Engineer: The target is a bacterial peptidase M23 domain-containing protein.

Target sequence: MGKNILQSPTGQGVRVDNMGDGHYGAQRNRNGHTYPHKGVDFLCKPGQSVVSPISGTITRLARPYSKGPYSGCVIENKKIKIKMFYVDVPPQAAGKAVFRGEHIGIAQDISLKYGREMKPHIHMQVERVDPELLLQEGL

Starting nanobody, numbered sequentially along the chain: QVQLVETGGGLVQPGGSLRLSCTASGFTFSIYFMTWYRQAPGKQRELVAVIKSSDGIANYTDSVRGRFTISRDNTKNMVYLQMNSLKPEDTAVYYCNVILYRSWGQGTQVTVSS

Analyst: All structures and outcomes here are computed predictions, unconfirmed by experiment.

Engineer: Does I99E with R102G reduce the binder's predicted hold on the target?

Analyst: Yes, the modelled hold is reduced, so the starting design remains the incumbent. In the binder's CDR3, Ile99 rests against target His103 and Ile104. Binder Arg102 forms a salt bridge with target Glu102, hydrogen-bonds to the Ala97 backbone and touches Phe99. The candidate has no reliable pose, perhaps because it gives up both hydrophobic packing and a charge pair.

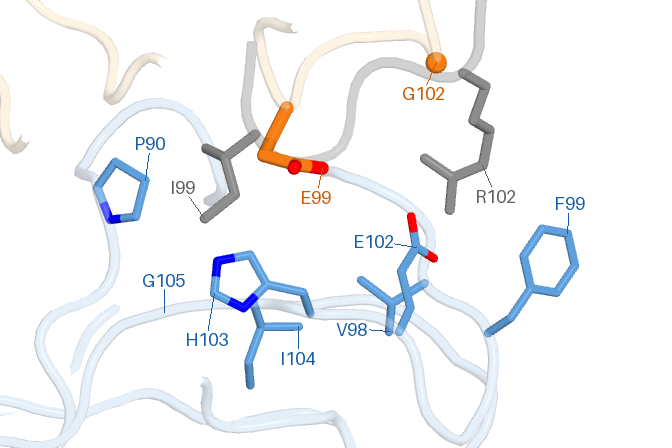
I99E and R102G overlaid on the earlier pose near target Phe99, Glu102, His103 and Ile104, with old side chains gray, new ones orange and target residues blue. The close-ups each come from a single predicted structure, whose polar contacts are dashed; a bond that most other predictions lack is treated as absent in the text.

Engineer: Is the N59L and I99W candidate predicted to bind worse than the incumbent?

Analyst: Yes, it is predicted to be worse. Binder Asn59, in CDR2, hydrogen-bonds to the backbone of target Gly47, which a leucine side chain cannot do. Tryptophan may also be too bulky to replace Ile99. The candidate cannot be placed confidently, so its new contacts are unknown.

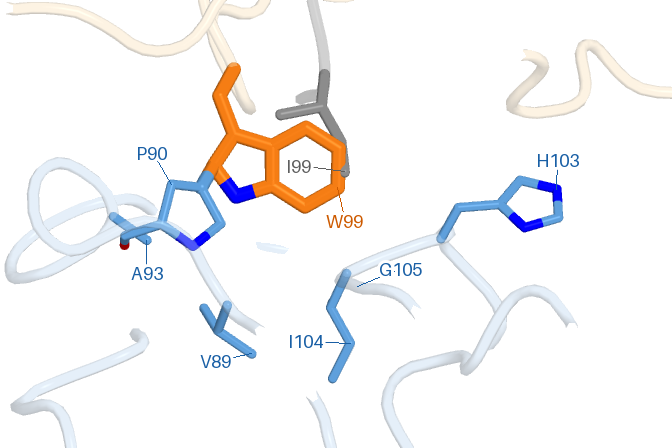
I99W near target Pro90, His103 and Ile104.

Engineer: Do S30N and S53V sacrifice computed binding strength?

Analyst: No, computed strength improves greatly, making this the incumbent. Neither serine has a steady target contact, nor does the new Val53. In CDR1, however, Asn30 makes a backbone hydrogen bond to target Gln92. Binder Phe29 now meets that helix residue too, while Tyr32 leaves it to hydrogen-bond with target Asp88. A better-seated CDR1 may explain the gain, though neither substitution is tested alone.

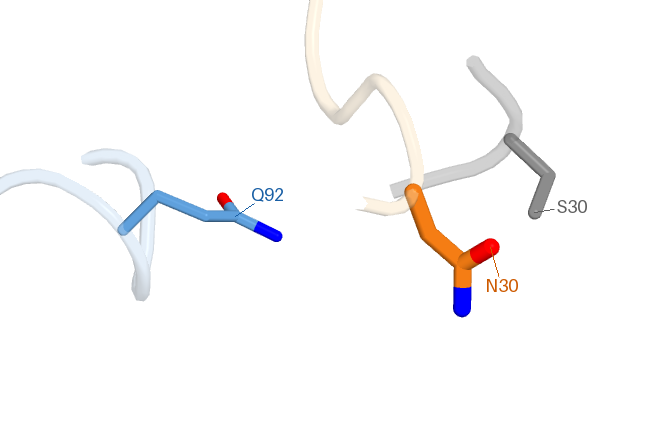
S30N beside target Gln92.

Engineer: Is K52H with N59Q a predicted improvement over this incumbent?

Analyst: No, it is a predicted step backward. Binder Lys52, in CDR2, forms a salt bridge with target Asp88, which the shorter, mostly neutral histidine hardly reaches. Binder Gln59 touches target Gly47 as asparagine does, so the lost charge pair is the likelier cause.

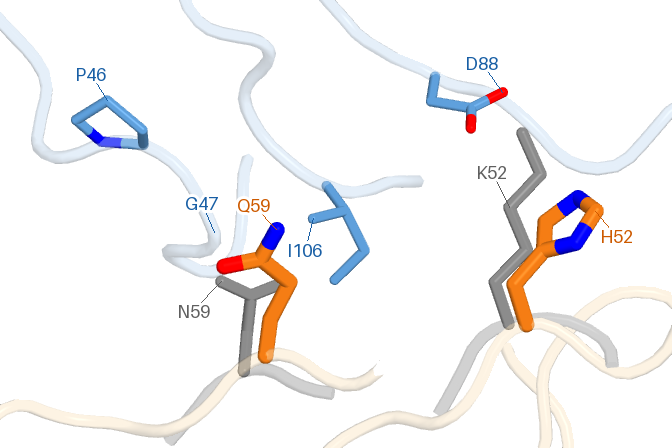
K52H and N59Q near target Gly47, Asp88 and Ile106.

Engineer: Do F33Y and N59R loosen the modelled hold?

Analyst: No, the modelled hold is about the same, and the incumbent stays. Binder Phe33, in CDR1, lies against target Asp88, Pro90 and Ile106. Tyrosine adds a hydrogen bond to Asp88 but loses Pro90, possibly an even trade. Binder Arg59 keeps the contact with target Gly47.

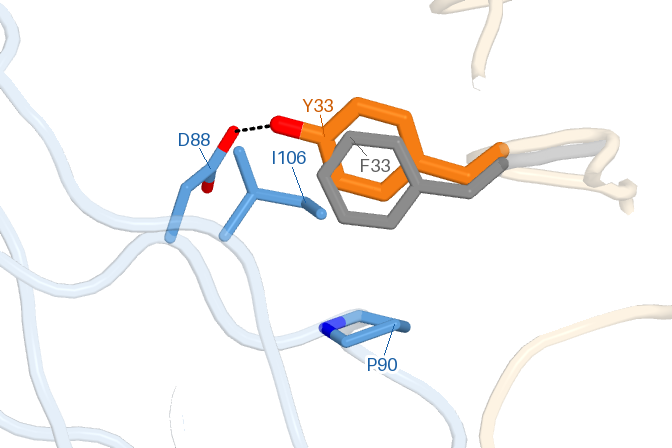
F33Y beside target Asp88, Pro90 and Ile106.

Engineer: Is the F29H and Y32L candidate expected to be a worse binder?

Analyst: Yes, it is expected to be far worse. Binder His29 touches target Gln92 just as Phe29 does. Binder Leu32 keeps target Pro90 and Pro91, but loses tyrosine's contacts with Val89 and Asp88, including the hydrogen bond. That suggests this target loop suits a long aromatic side chain with a polar tip.

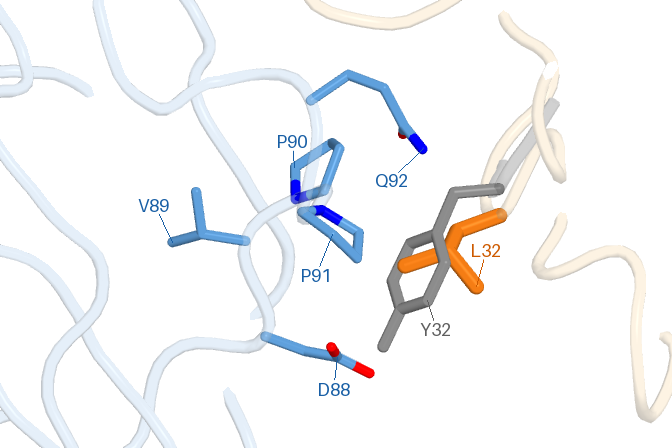
Y32L along the target stretch from Asp88 to Gln92.

Engineer: Does F33Y with I99K give up predicted strength?

Analyst: Yes, predicted strength falls sharply, and no dependable pose emerges. The incumbent's Ile99 sits against target Pro90 and Ile104, a nonpolar patch where burying a charge should be costly. Since F33Y is tolerated alongside N59R, lysine is the stronger suspect.

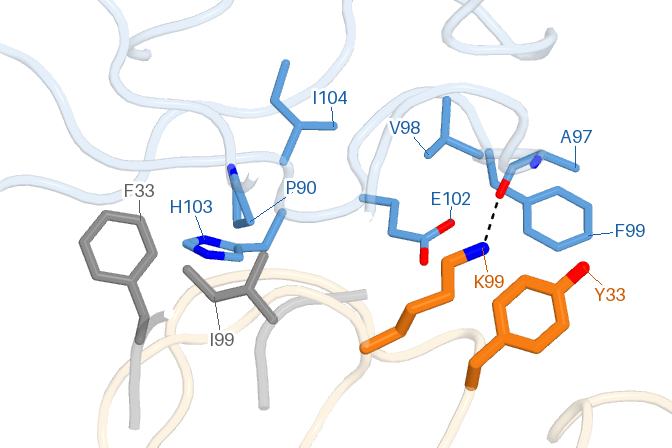
I99K and F33Y with target Pro90, His103 and Ile104.

Engineer: Do I57T and Y101N improve on the incumbent's modelled binding?

Analyst: Yes, modelled binding improves, and both carry forward. Neither binder position, 57 in CDR2 or 101 in CDR3, steadily touches the target before or after. Elsewhere, binder framework residue Tyr37 gains a hydrogen bond to target His103, and binder Leu100 picks up target Val98. Both contacts also appear with F33Y and N59R, which bring no gain, so the contacts leave this result unexplained.

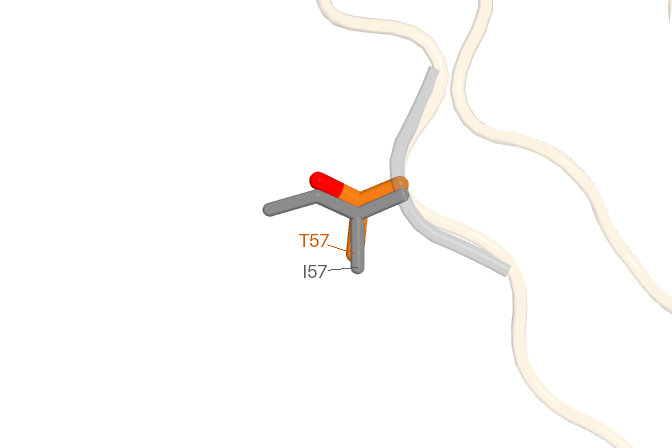
I57T, with no target residue near enough to be drawn.

Engineer: Do Y32F and F33L weaken the predicted grip?

Analyst: Yes, the predicted grip is much weaker. Binder Phe32 still lies along the target loop but lacks the hydroxyl to bond with Asp88. Binder Leu33 touches target Gly105 and Ile106, losing Asp88 and Pro90. Both substitutions look conservative, yet each removes an interaction with Asp88, and either could be responsible.

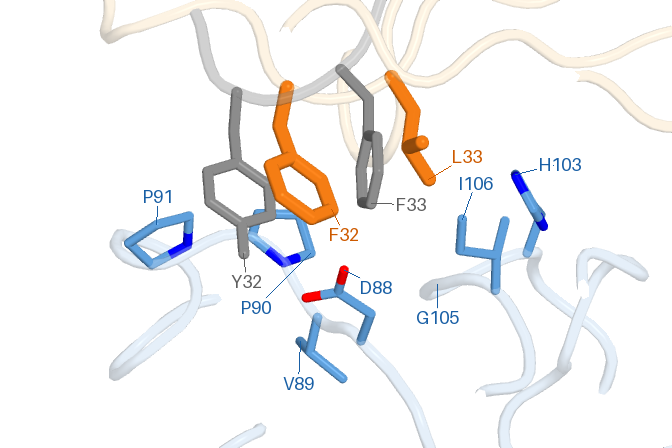
Y32F and F33L near target Asp88, Pro90, Gly105 and Ile106.

Engineer: Is the L100S and R102E candidate computed to bind worse?

Analyst: Yes, computed binding is far worse. Binder Leu100 nestles among target Ala93, Lys96, Val98 and Glu102. Serine makes hydrogen bonds but gives up the nonpolar Ala93 and Val98 contacts. Replacing binder Arg102 with glutamate removes the salt bridge to target Glu102 and leaves only a glancing touch on Ala97. The pose shifts, plausibly through lost packing and charge repulsion.

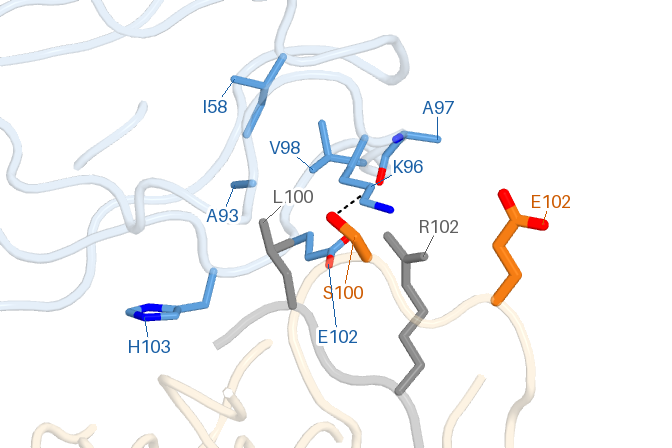
L100S and R102E near target Ala93, Lys96, Ala97, Val98 and Glu102.

Engineer: Do Y32H and F33K cost any expected binding strength?

Analyst: Yes, expected strength drops steeply, with no trustworthy pose. The incumbent's two rings together cover target Asp88, Pro90, Pro91 and Ile106. Lysine could in principle pair with Asp88, but a flexible charged chain and a smaller polar ring probably cannot replace that broad packing surface.

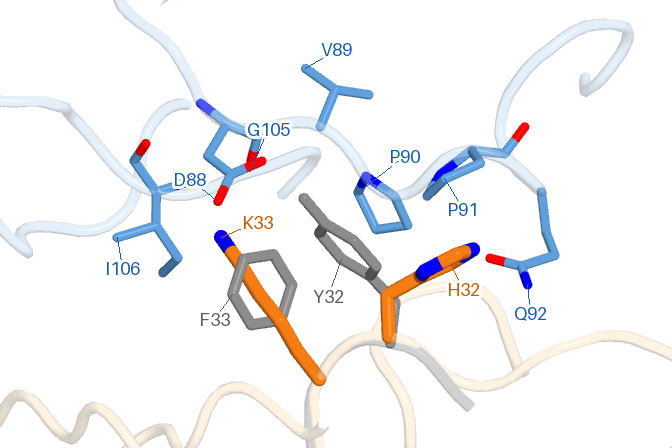
Y32H and F33K overlaid on the earlier pose near target Asp88, Pro90, Pro91 and Ile106.

Engineer: Is Y32F with L100F an advance in predicted binding?

Analyst: No, the prediction is a large step backward. Binder Phe32 touches target Gln92 in place of Asp88 and the two prolines. Binder Phe100 keeps target Ala93 and Val98 but trades Lys96 and Glu102 for Ile58 and Ile104. The hydrogen bond to Asp88 is again missing, though the added bulk in CDR3 may also matter.

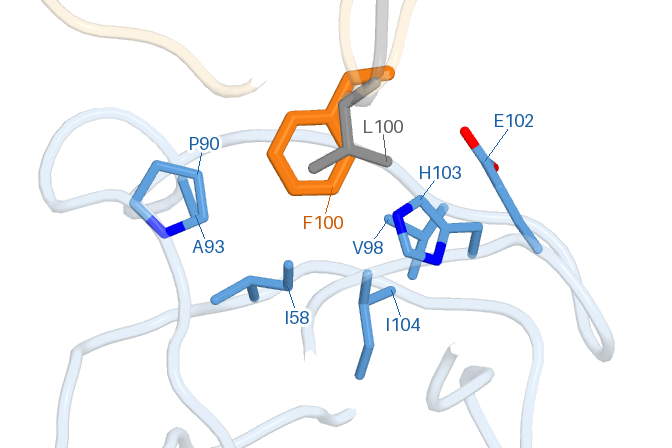
L100F among target Ile58, Ala93, Val98 and Ile104.

Engineer: Do F29Y and F33R reduce the computed hold?

Analyst: Yes, the computed hold is greatly reduced. Binder Tyr29 keeps the contact with target Gln92. Binder Arg33 gains a salt bridge to target Asp88, but both it and Tyr32 lose target Pro90, while framework residues Tyr37 and Leu47 lose target His103. The extra charge pair apparently does not repay those losses.

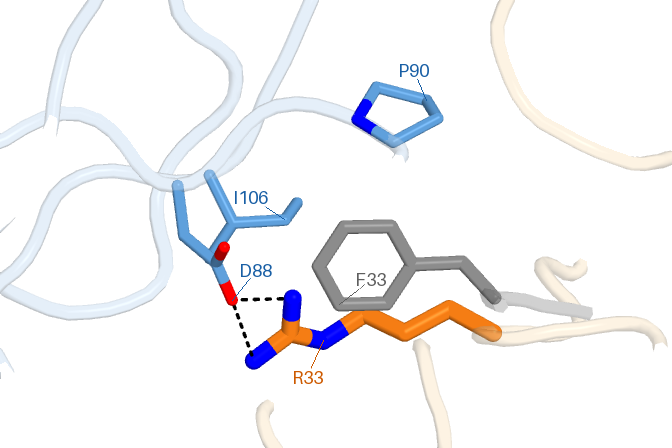
F33R beside target Asp88, Pro90 and Ile106.

Engineer: Is the Y32S and L100I candidate worse in modelled binding?

Analyst: Yes, it is modelled as worse. The binder's small Ser32 only grazes target Gln92, giving up tyrosine's hydrogen bond and proline packing. Binder Ile100 keeps target Ala93 and Val98 and adds Ile104, but loses Lys96 and Glu102. Removing the tyrosine seems the more drastic change, though the effects cannot be separated.

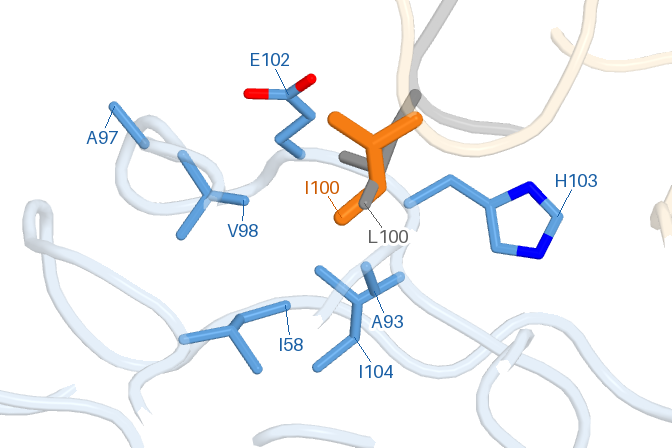
L100I among target Ala93, Val98, Glu102 and Ile104.

Engineer: Do F33V and K52R sacrifice predicted strength?

Analyst: Yes, a great deal of predicted strength is lost. Binder Arg52 preserves the salt bridge with target Asp88, but binder Val33 reaches only Ile106, leaving Asp88 and Pro90. Binder Arg65 also comes close to the like-charged target Lys45. The missing ring is a plausible cause, consistent with the other nonaromatic replacements of Phe33.

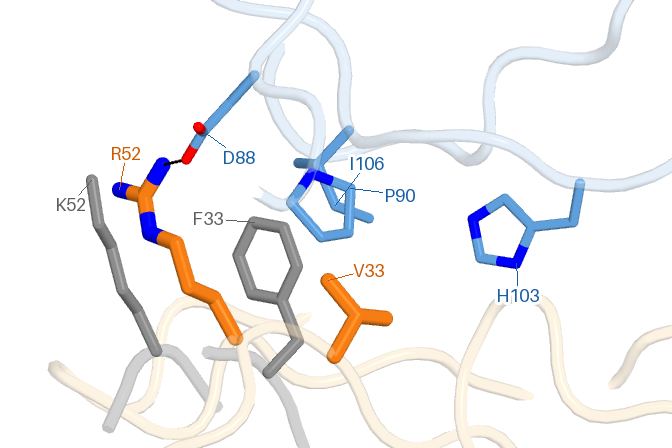
F33V and K52R near target Asp88, Pro90 and Ile106.

Engineer: Which design is best overall?

Analyst: The one carrying S30N, S53V, I57T and Y101N, which has a confidently modelled interface and is predicted to bind far better than the start.

Its sequence is: QVQLVETGGGLVQPGGSLRLSCTASGFTFNIYFMTWYRQAPGKQRELVAVIKVSDGTANYTDSVRGRFTISRDNTKNMVYLQMNSLKPEDTAVYYCNVILNRSWGQGTQVTVSS

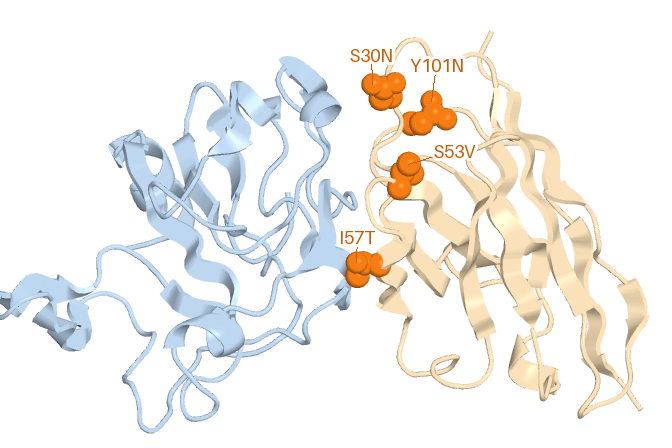
The whole final complex, with the target pale blue, the binder pale orange and side chains that differ from the start as orange spheres.

Engineer: What does this target want from a binder?

Analyst: The predictions favor aromatic rings over the target's Asp88, Pro90 and Ile106: tyrosine at binder position 32, hydrogen-bonding to Asp88, and phenylalanine at 33, where tyrosine also seems tolerated. They favor medium-sized hydrophobic side chains in CDR3, with Ile99 against target Pro90, His103 and Ile104, and Leu100 against target Ala93 and Val98.

Around that core, binder Lys52, Asp62 and Arg102 pair with target Asp88, Lys45 and Glu102, respectively. Binder Phe29 meets target Gln92, and the framework's Tyr37 and Leu47 meet target His103.

The predictions disfavor charge or great bulk at binder position 99, losing the hydroxyl at 32 or the ring at 33, and removing the positive charge at 52 or 102. Because the substitutions come in pairs, these preferences are inferences. Both predicted gains come from changing positions with no steady target contact beforehand, which argues for keeping the core and varying its neighbors.